# Mutating a nanobody against a Sigma-70 family sigma factor

The target is a Sigma-70 family RNA polymerase sigma factor from Anaerosolibacter carboniphilus, possibly just one domain of it. Its binding site is mostly helical, with hydrophobic side chains interspersed with polar and charged ones.

Target sequence: MKNIPLTHENQDYLFYIMDSSSKMQQSTNQSQIKKLKKILQKAIEMELTEKQKQILLMYYYENKNQRQIAEELSMNQSNVSRNLRQAERKLKKINEYITDYAL

Starting nanobody: QVQLQESGGGLVQAGGSLRLSCTYSGQPLLILVFGWFRQAPGKERETVATIPAAGDRTQYADAVKGRFTISRDNAKDTVYLEMNSLKPEDTAVYYCASLFLASLDSLKINWGQGTQVTVSS

Co-folded model of the target and the binder:
């Protein structure tokens, strides 16, 4: 994961994002949300495999259990479980990076 | 999907204390930050405090610094707002919210239903 310099603006970023998002009618405040999305997207692309991204989306967005995922992807269930846990761990590290160092 | 439920509001005398709780449920892909917000009658909703889901960098609105504390208990899936030295101007509906990754390229805010805090003089 690439280092992003810590600045004064980055230190207050999460507060500003939450404040700006609560006012949802303010389209000019969307630039900080777009920056956060770009950083998240880059980190996810660098850290997660395509299989891990697919398993995350099937599990969390499509509400499939690990057995269903294994069947659809032609994997055994233990490999699905391992990939899911690895992906979750990588996302947690990305989240920690973003809250401590990025922005 | 993530759901948030606030509790702990009520009527309190000026100078008193309350602790608000926000329990979250569901299996979000990733929660980035929790926040407490408030809205007094006839006023815009304002941010009170934020805490990241991973890490301890809390932030507060100037009006509540030194009096309010946001904290998180990951074992209970709960975020707290400890409110001390309450003033009548703290009277508002308090909302819990979370910023979360709804898909790999979508961020959304999820809101609770709110809990009333009334501070009498």
């Amino acid at each position: 994961m690439k280092n992003i310099p810590l600045t004064h603006e980055n230190q207050d970023y999460l507060f500003y994002i939450m404040d700006s998002s609560s006012k949802m009618q303010q389209s000019t405040n969307q630039s900080q949300i777009k920056k956060l999305k770009k950083i998240l997207q880059k980190a996810i692309e660098m850290e997660l495999t395509e299989k891990q991204k697919q398993i995350l989306l099937m599990y969390y967005y499509e509400n499939k259990n690990q057995r269903q995922i294994a069947e659809e992807l032609s994997m055994n269930q233990s490999n699905v479980s391992r990939n899911l846990r690895q992906a979750e761990r990588k996302l947690k590290k990305i989240n920690e990076y973003i809250t401590d160092y990025a922005l | 999907q993530v759901q948030l439920q606030e509790s702990g509001g009520g009527l309190v005398q000026a100078g008193g204390s309350l602790r608000l709780s926000c329990t979250y449920s569901g299996q979000p892909l990733l929660i980035l930050v929790f926040g407490w917000f408030r809205q007094a009658p006839g006023k815009e909703r304002e941010t009170v405090a934020t805490i990241p889901a991973a890490g301890d960098r809390t932030q507060y609105a100037d009006a509540v610094k030194g009096r309010f504390t946001i904290s998180r208990d990951n074992a209970k899936d709960t975020v707290y707002l400890e409110m001390n030295s309450l003033k009548p101007e703290d009277t508002a509906v308090y909302y819990c919210a979370s910023l979360f990754l709804a898909s790999l390229d979508s961020l959304k805010i999820n809101w609770g239903q709110g809990t009333q805090v009334t501070v009498s003089s």

All structures and binding effects here come from computer models, with nothing measured. Numbering runs sequentially along each chain, without an antibody scheme. Every mutation is in the nanobody, and each variant is compared with the template, the best design so far.

## A54S

A54S leaves predicted binding about the same and is not kept. In CDR2, serine preserves alanine's backbone hydrogen bond to target Thr99 but stops packing against Glu96, and its hydroxyl adds no evident benefit.

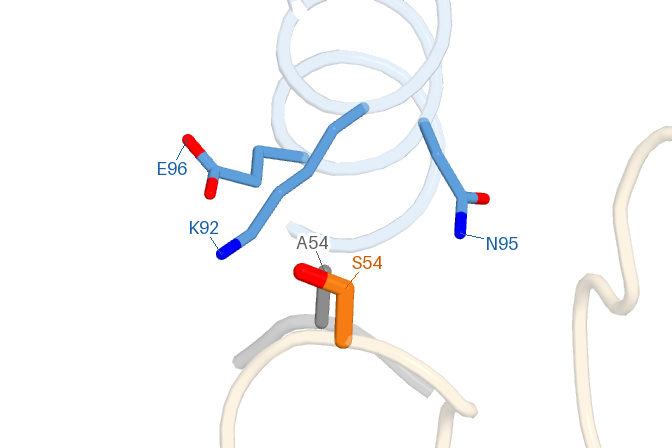
A54S beside target Lys92, Asn95 and Glu96, with the old side chain gray, the new one orange and target residues blue. Here and below, any dashes link polar atoms that lie close in one sampled model; the text goes by what most predictions agree on, which may be fewer bonds.

## L99I/L104Y/L107Y

L99I/L104Y/L107Y is predicted to destabilize the complex greatly. In the template's CDR3, Leu99 only grazes the target, while Leu104 rests against target Ile44, Lys53 and Leu57, and Leu107 against target Leu36 and Lys37. The tyrosines may be too bulky, but the variant has no reliable pose to check.

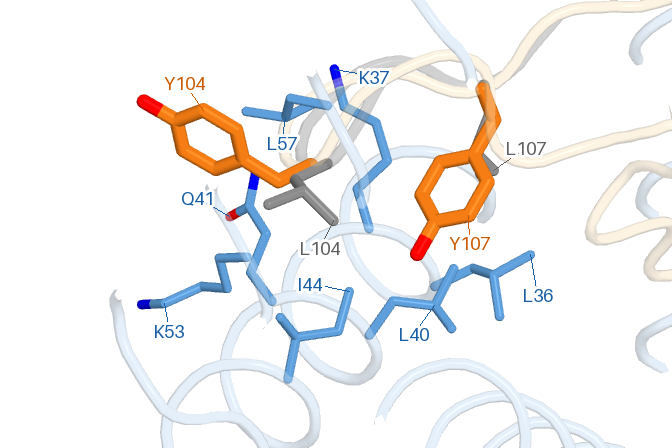
L104Y and L107Y overlaid on the template's pose, near target Leu36, Lys37, Ile44 and Leu57.

## L99E/L107Y

Predicted binding is much weaker with L99E/L107Y. Glutamate would bring a charge near target Ile17, Met18 and Leu36, a poor setting for it. The pose is uncertain, and either mutation could be responsible.

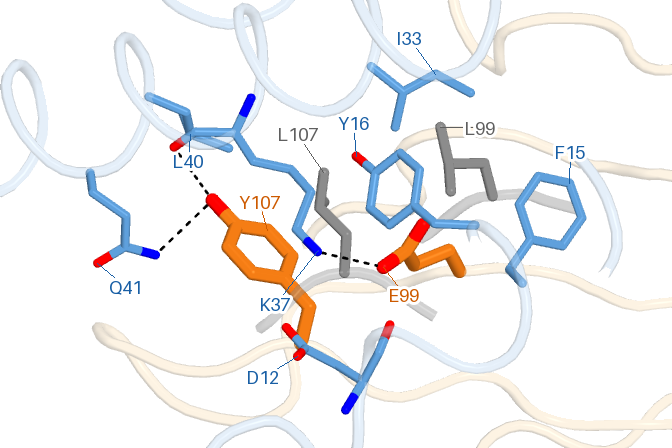
L107Y and L99E with target Phe15, Ile33, Lys37 and Leu40.

## L107H

L107H alone makes predicted binding much weaker. No dependable pose emerges, but a polar ring is plausibly a poor substitute for leucine against target Leu36 and the hydrocarbon stem of Lys37.

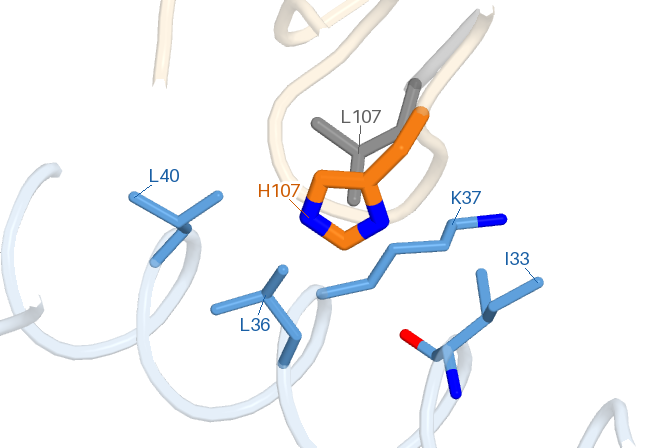
L107H overlaid on the template's pose, among target Ile33, Leu36, Lys37 and Leu40.

## L104I

L104I is predicted to destabilize the complex. Isoleucine is just as greasy but branches closer to the backbone, so shape probably matters beside target Ile44 and Leu57. Its own contacts cannot be assigned reliably.

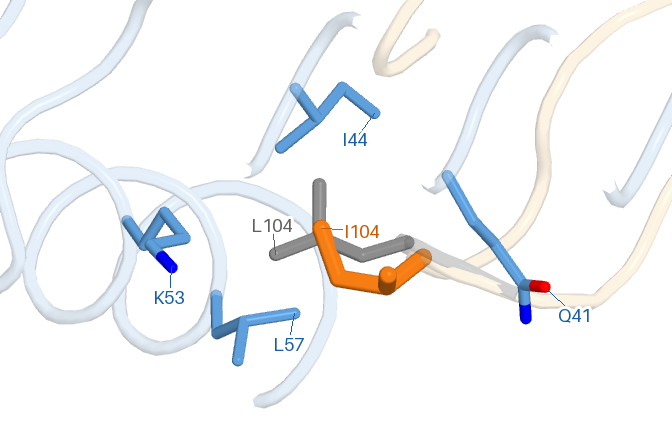
L104I near target Gln41, Ile44, Lys53 and Leu57.

## L107F

With L107F, predicted binding is weaker, so the starting design remains the template. The pose is again uncertain. Phenylalanine costs less than histidine, suggesting that the surface around target Leu36 prefers a nonpolar partner but accommodates rings poorly.

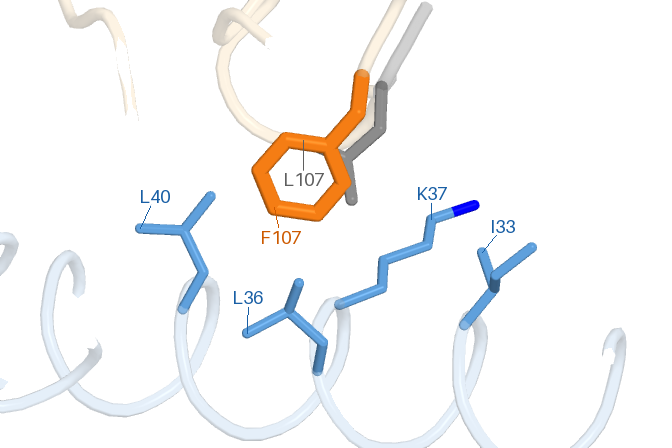
L107F near target Ile33, Leu36, Lys37 and Leu40.

## L29I

L29I is predicted to stabilize the complex greatly, and this variant becomes the template. In CDR1, Leu29 contacts target Leu56, Tyr60 and Leu91, whereas isoleucine keeps only Tyr60.

Elsewhere, nanobody Ala54 and Ser103 gain contacts with target Asn95 and Tyr61, respectively, while nanobody Arg57 and Ile109 lose theirs with target Asp100 and Ser21. The new branching may let the loops settle better, though the contacts do not explain so large a gain.

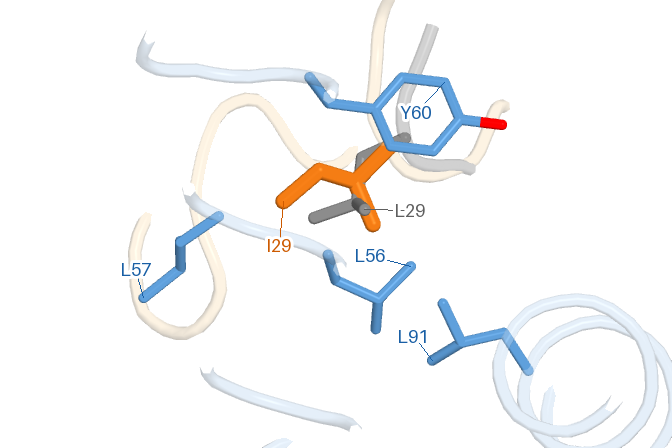
L29I beside target Leu56, Leu57, Tyr60 and Leu91.

## T50N/A54L

T50N/A54L gives much weaker predicted binding. In the template's CDR2, Thr50 lies against target Phe15 and Met18, and Ala54 against target Asn95 and Glu96. Asparagine may be too polar or leucine too large, but there is no trustworthy pose to consult.

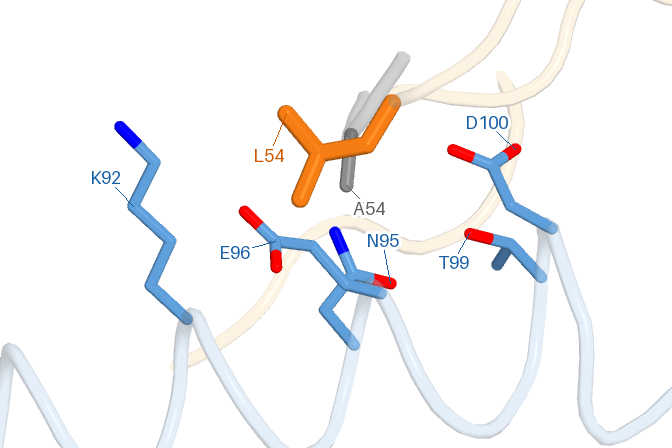
A54L near target Asn95, Glu96 and Thr99.

## L32Y/L99M/L107A

Predicted binding is far weaker for L32Y/L99M/L107A. The nanobody shifts: its Tyr32 trades target Leu36 for Leu40 and Asn95, and its Met99 reaches target Ile17 and Leu36. Alanine gives up nearly all of Leu107's packing against target Ile33, Leu36, Lys37 and Leu40, a likely cost that this combination cannot isolate.

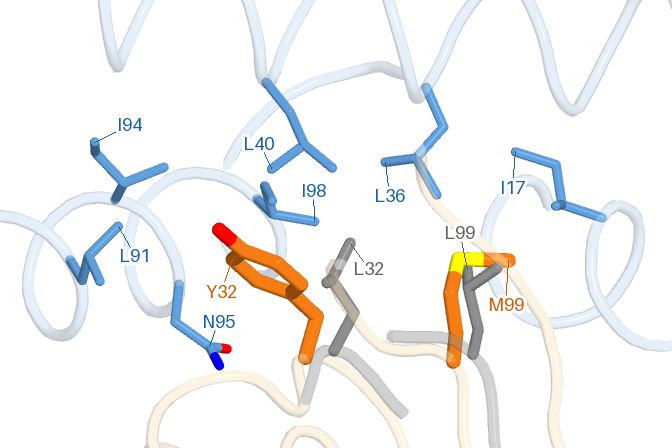
L32Y and L99M among target Ile17, Leu36, Leu40 and Asn95.

## V33A

V33A is predicted to destabilize the complex severely. This CDR1 valine touches target Leu14 and Met18, but alanine reaches only Leu14, and nanobody Leu30 also loses target Leu91. Trimming the side chain probably leaves hydrophobic surface poorly covered in this template.

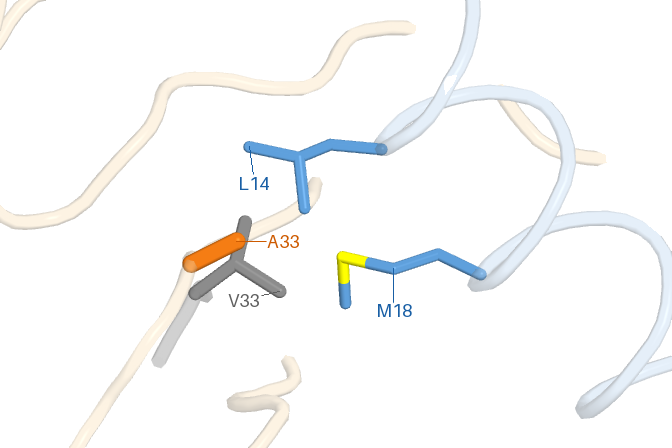
V33A beside target Leu14 and Met18.

## L32Y/R57S/D105Y

L32Y/R57S/D105Y weakens predicted binding. The pose shifts, and nanobody Tyr32 leaves target Leu36 for Leu40, Asn95 and Ile98. Serine loses arginine's contacts with target Gln11. Nanobody Tyr105 gains a hydrogen bond to target Glu45, evidently too little to compensate.

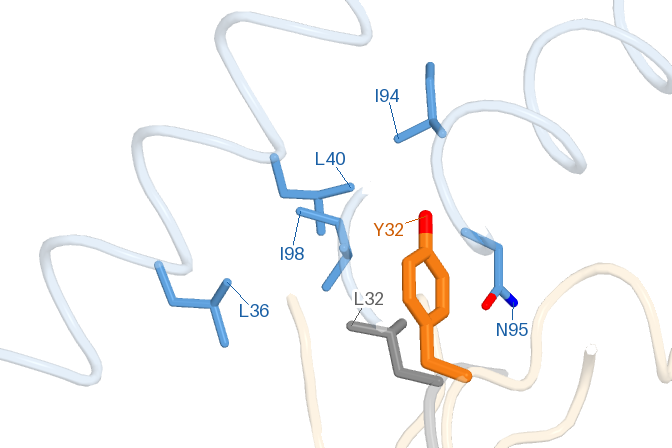
L32Y among target Leu36, Leu40, Asn95 and Ile98.

## F34D/G55N

Predicted binding is stronger with F34D/G55N, and both mutations join the template. Position 34 in CDR1 has no stable target contact before or after. In CDR2, Asn55 brushes target Thr99 and Asp100, and neighboring Ala54 gains packing against target Thr99. That loop may sit better, but neither mutation can be credited alone.

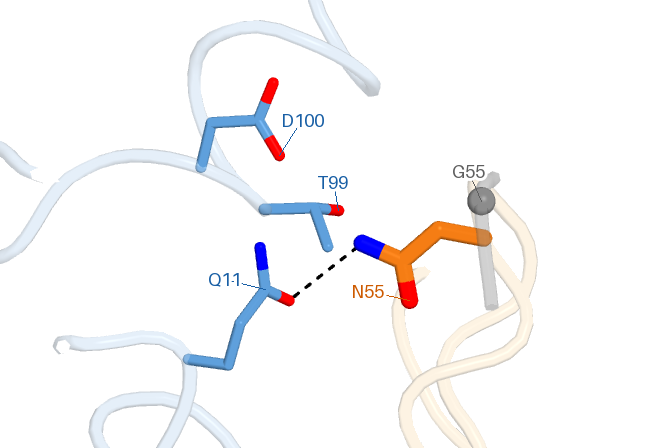
G55N near target Gln11, Thr99 and Asp100.

## V33A/S106D/I109Y

V33A/S106D/I109Y is predicted to stabilize the complex, and all three mutations carry forward. In CDR3, Ile109 contacts target Met18 and Ile33; tyrosine instead lies against Met18 and Ser21 and hydrogen bonds to the Met18 backbone. Nanobody Asp106 makes no lasting contact, while nanobody Arg57 gains a salt bridge to target Asp12.

Nanobody Ala33 again loses target Met18, but nanobody Leu99 now packs there alongside Tyr109. That coverage may explain why a mutation that is costly alone is tolerated here.

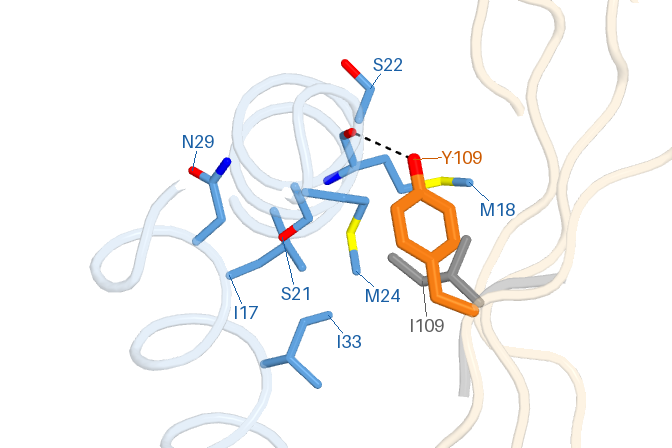
I109Y beside target Met18, Ser21 and Ile33.

## L32F/A97D

L32F/A97D makes predicted binding much weaker. Phenylalanine leaves target Leu14 and Leu36 for Leu40, Asn95 and Ile98. In CDR3, Asp97 hydrogen bonds to target Ser21 but puts a charge against Met18, whose backbone loses its bond to nanobody Tyr109. Either change could disturb the hydrophobic packing.

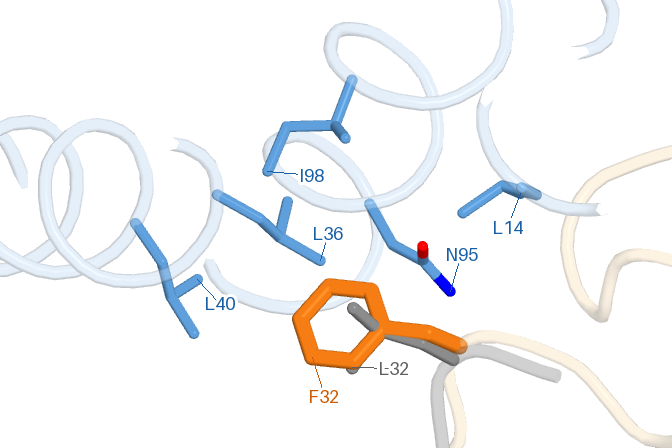
L32F among target Leu14, Leu36, Leu40, Asn95 and Ile98.

## L32S/T50R/Q59S

A large destabilization is predicted for L32S/T50R/Q59S. In a shifted pose, nanobody Ser32 swaps hydrophobic packing for hydrogen bonds to target Asn95 and Thr99. In CDR2, position 50 loses target Met18 and position 59 scarcely reaches target Phe15. The new polar bonds apparently cannot replace the lost packing.

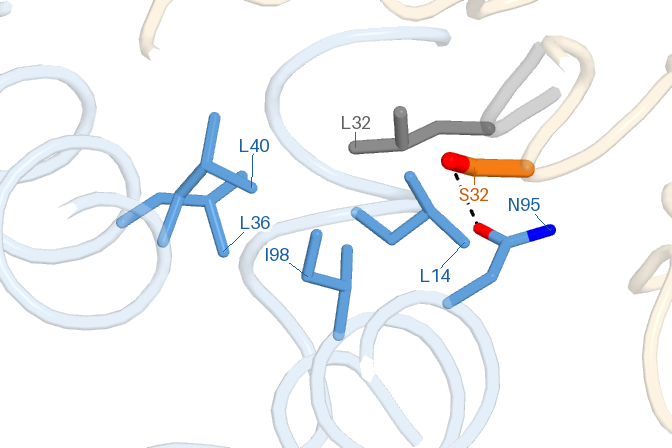
L32S with target Leu14, Leu36 and Asn95.

## D34N/R57I/D105K

Predicted binding is weaker with D34N/R57I/D105K. Contacts at nanobody positions 34 and 105 are unchanged, but isoleucine gives up arginine's salt bridges to target Asp12 and Asp100 and its hydrogen bond to the Thr99 backbone. A greasy residue may suit this acidic patch poorly, although the other charge changes could also matter.

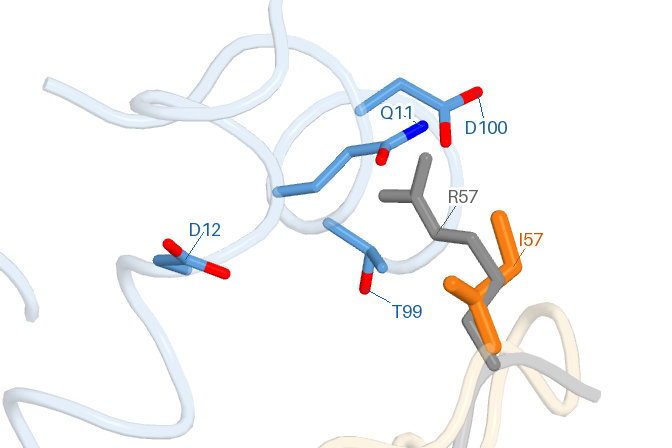
R57I near target Gln11, Asp12, Thr99 and Asp100.

## D34E/P52T/L99F

D34E/P52T/L99F leaves predicted binding essentially unchanged, so the template stays. Glutamate still only skims target Met18, threonine adds target Leu14, and phenylalanine exchanges target Met18 for Leu14, Ile17 and Leu36. Nanobody Leu32 and Leu101 lose target Leu36 and Leu40, respectively, so gains and losses may cancel.

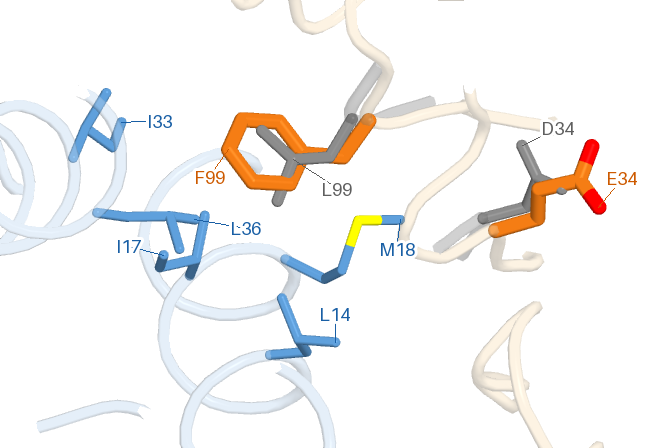
L99F and D34E among target Leu14, Ile17, Met18 and Leu36.

## R57H

R57H is predicted to be roughly neutral and is not adopted. Histidine drops the salt bridges and makes only glancing contact with target Asp12. Those bridges may therefore contribute little, as is common near solvent, and their loss alone is unlikely to explain the D34N/R57I/D105K result.

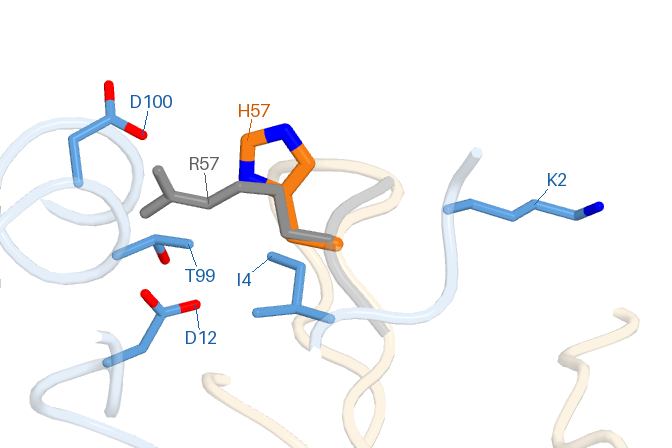
R57H near target Asp12, Thr99 and Asp100.

## Y109N

Y109N is predicted to destabilize the complex. Asparagine hydrogen bonds to target Ser21 but loses both the packing and the backbone bond at Met18. Some polar CDR2 contacts also disappear. Tyrosine's reach and broad ring probably suit this spot better.

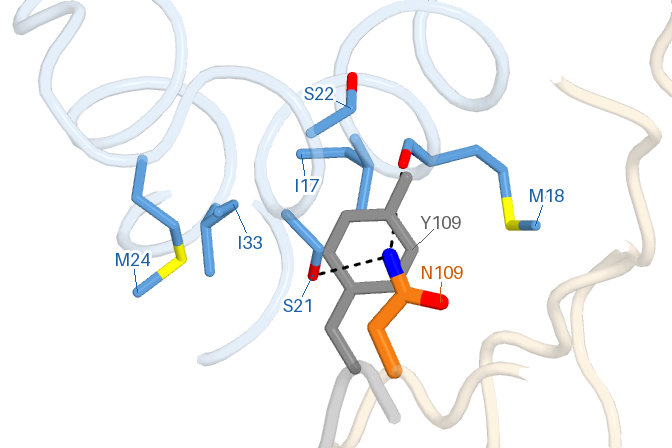
Y109N beside target Met18, Ser21 and Ser22.

## The final design and what the target wants

The best design is the V33A/S106D/I109Y variant, which carries L29I/V33A/F34D/G55N/S106D/I109Y in all. Its predicted binding is much stronger than the starting nanobody's, and its interface is modelled with confidence.

Final sequence: QVQLQESGGGLVQAGGSLRLSCTYSGQPILILADGWFRQAPGKERETVATIPAANDRTQYADAVKGRFTISRDNAKDTVYLEMNSLKPEDTAVYYCASLFLASLDDLKYNWGQGTQVTVSS

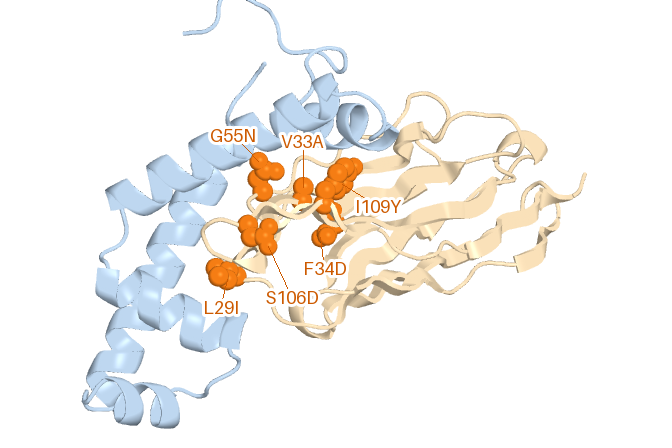
The final complex, with the target pale blue, the nanobody pale orange and the mutated side chains as orange spheres.

The predictions favor well-fitted aliphatic side chains against the target's helices. In CDR3, that means Leu104 against target Ile44 and Leu57, and Leu107 against target Leu36 and Leu40. In CDR1, it means Ile29 against target Tyr60 and probably Leu32 against target Leu14 and Leu36, although position 32 is only changed in combinations.

They also favor keeping target Phe15 and Met18 covered, here by framework Phe37 and Thr47, CDR2 Thr50 and a large, hydrogen-bonding Tyr109 in CDR3. The salt bridges from nanobody Arg57 appear dispensable. The models argue against rings at 107, isoleucine at 104, asparagine at 109, and shrinking 33 without compensating changes. New hydrogen bonds are not expected to repay lost hydrophobic packing on this surface.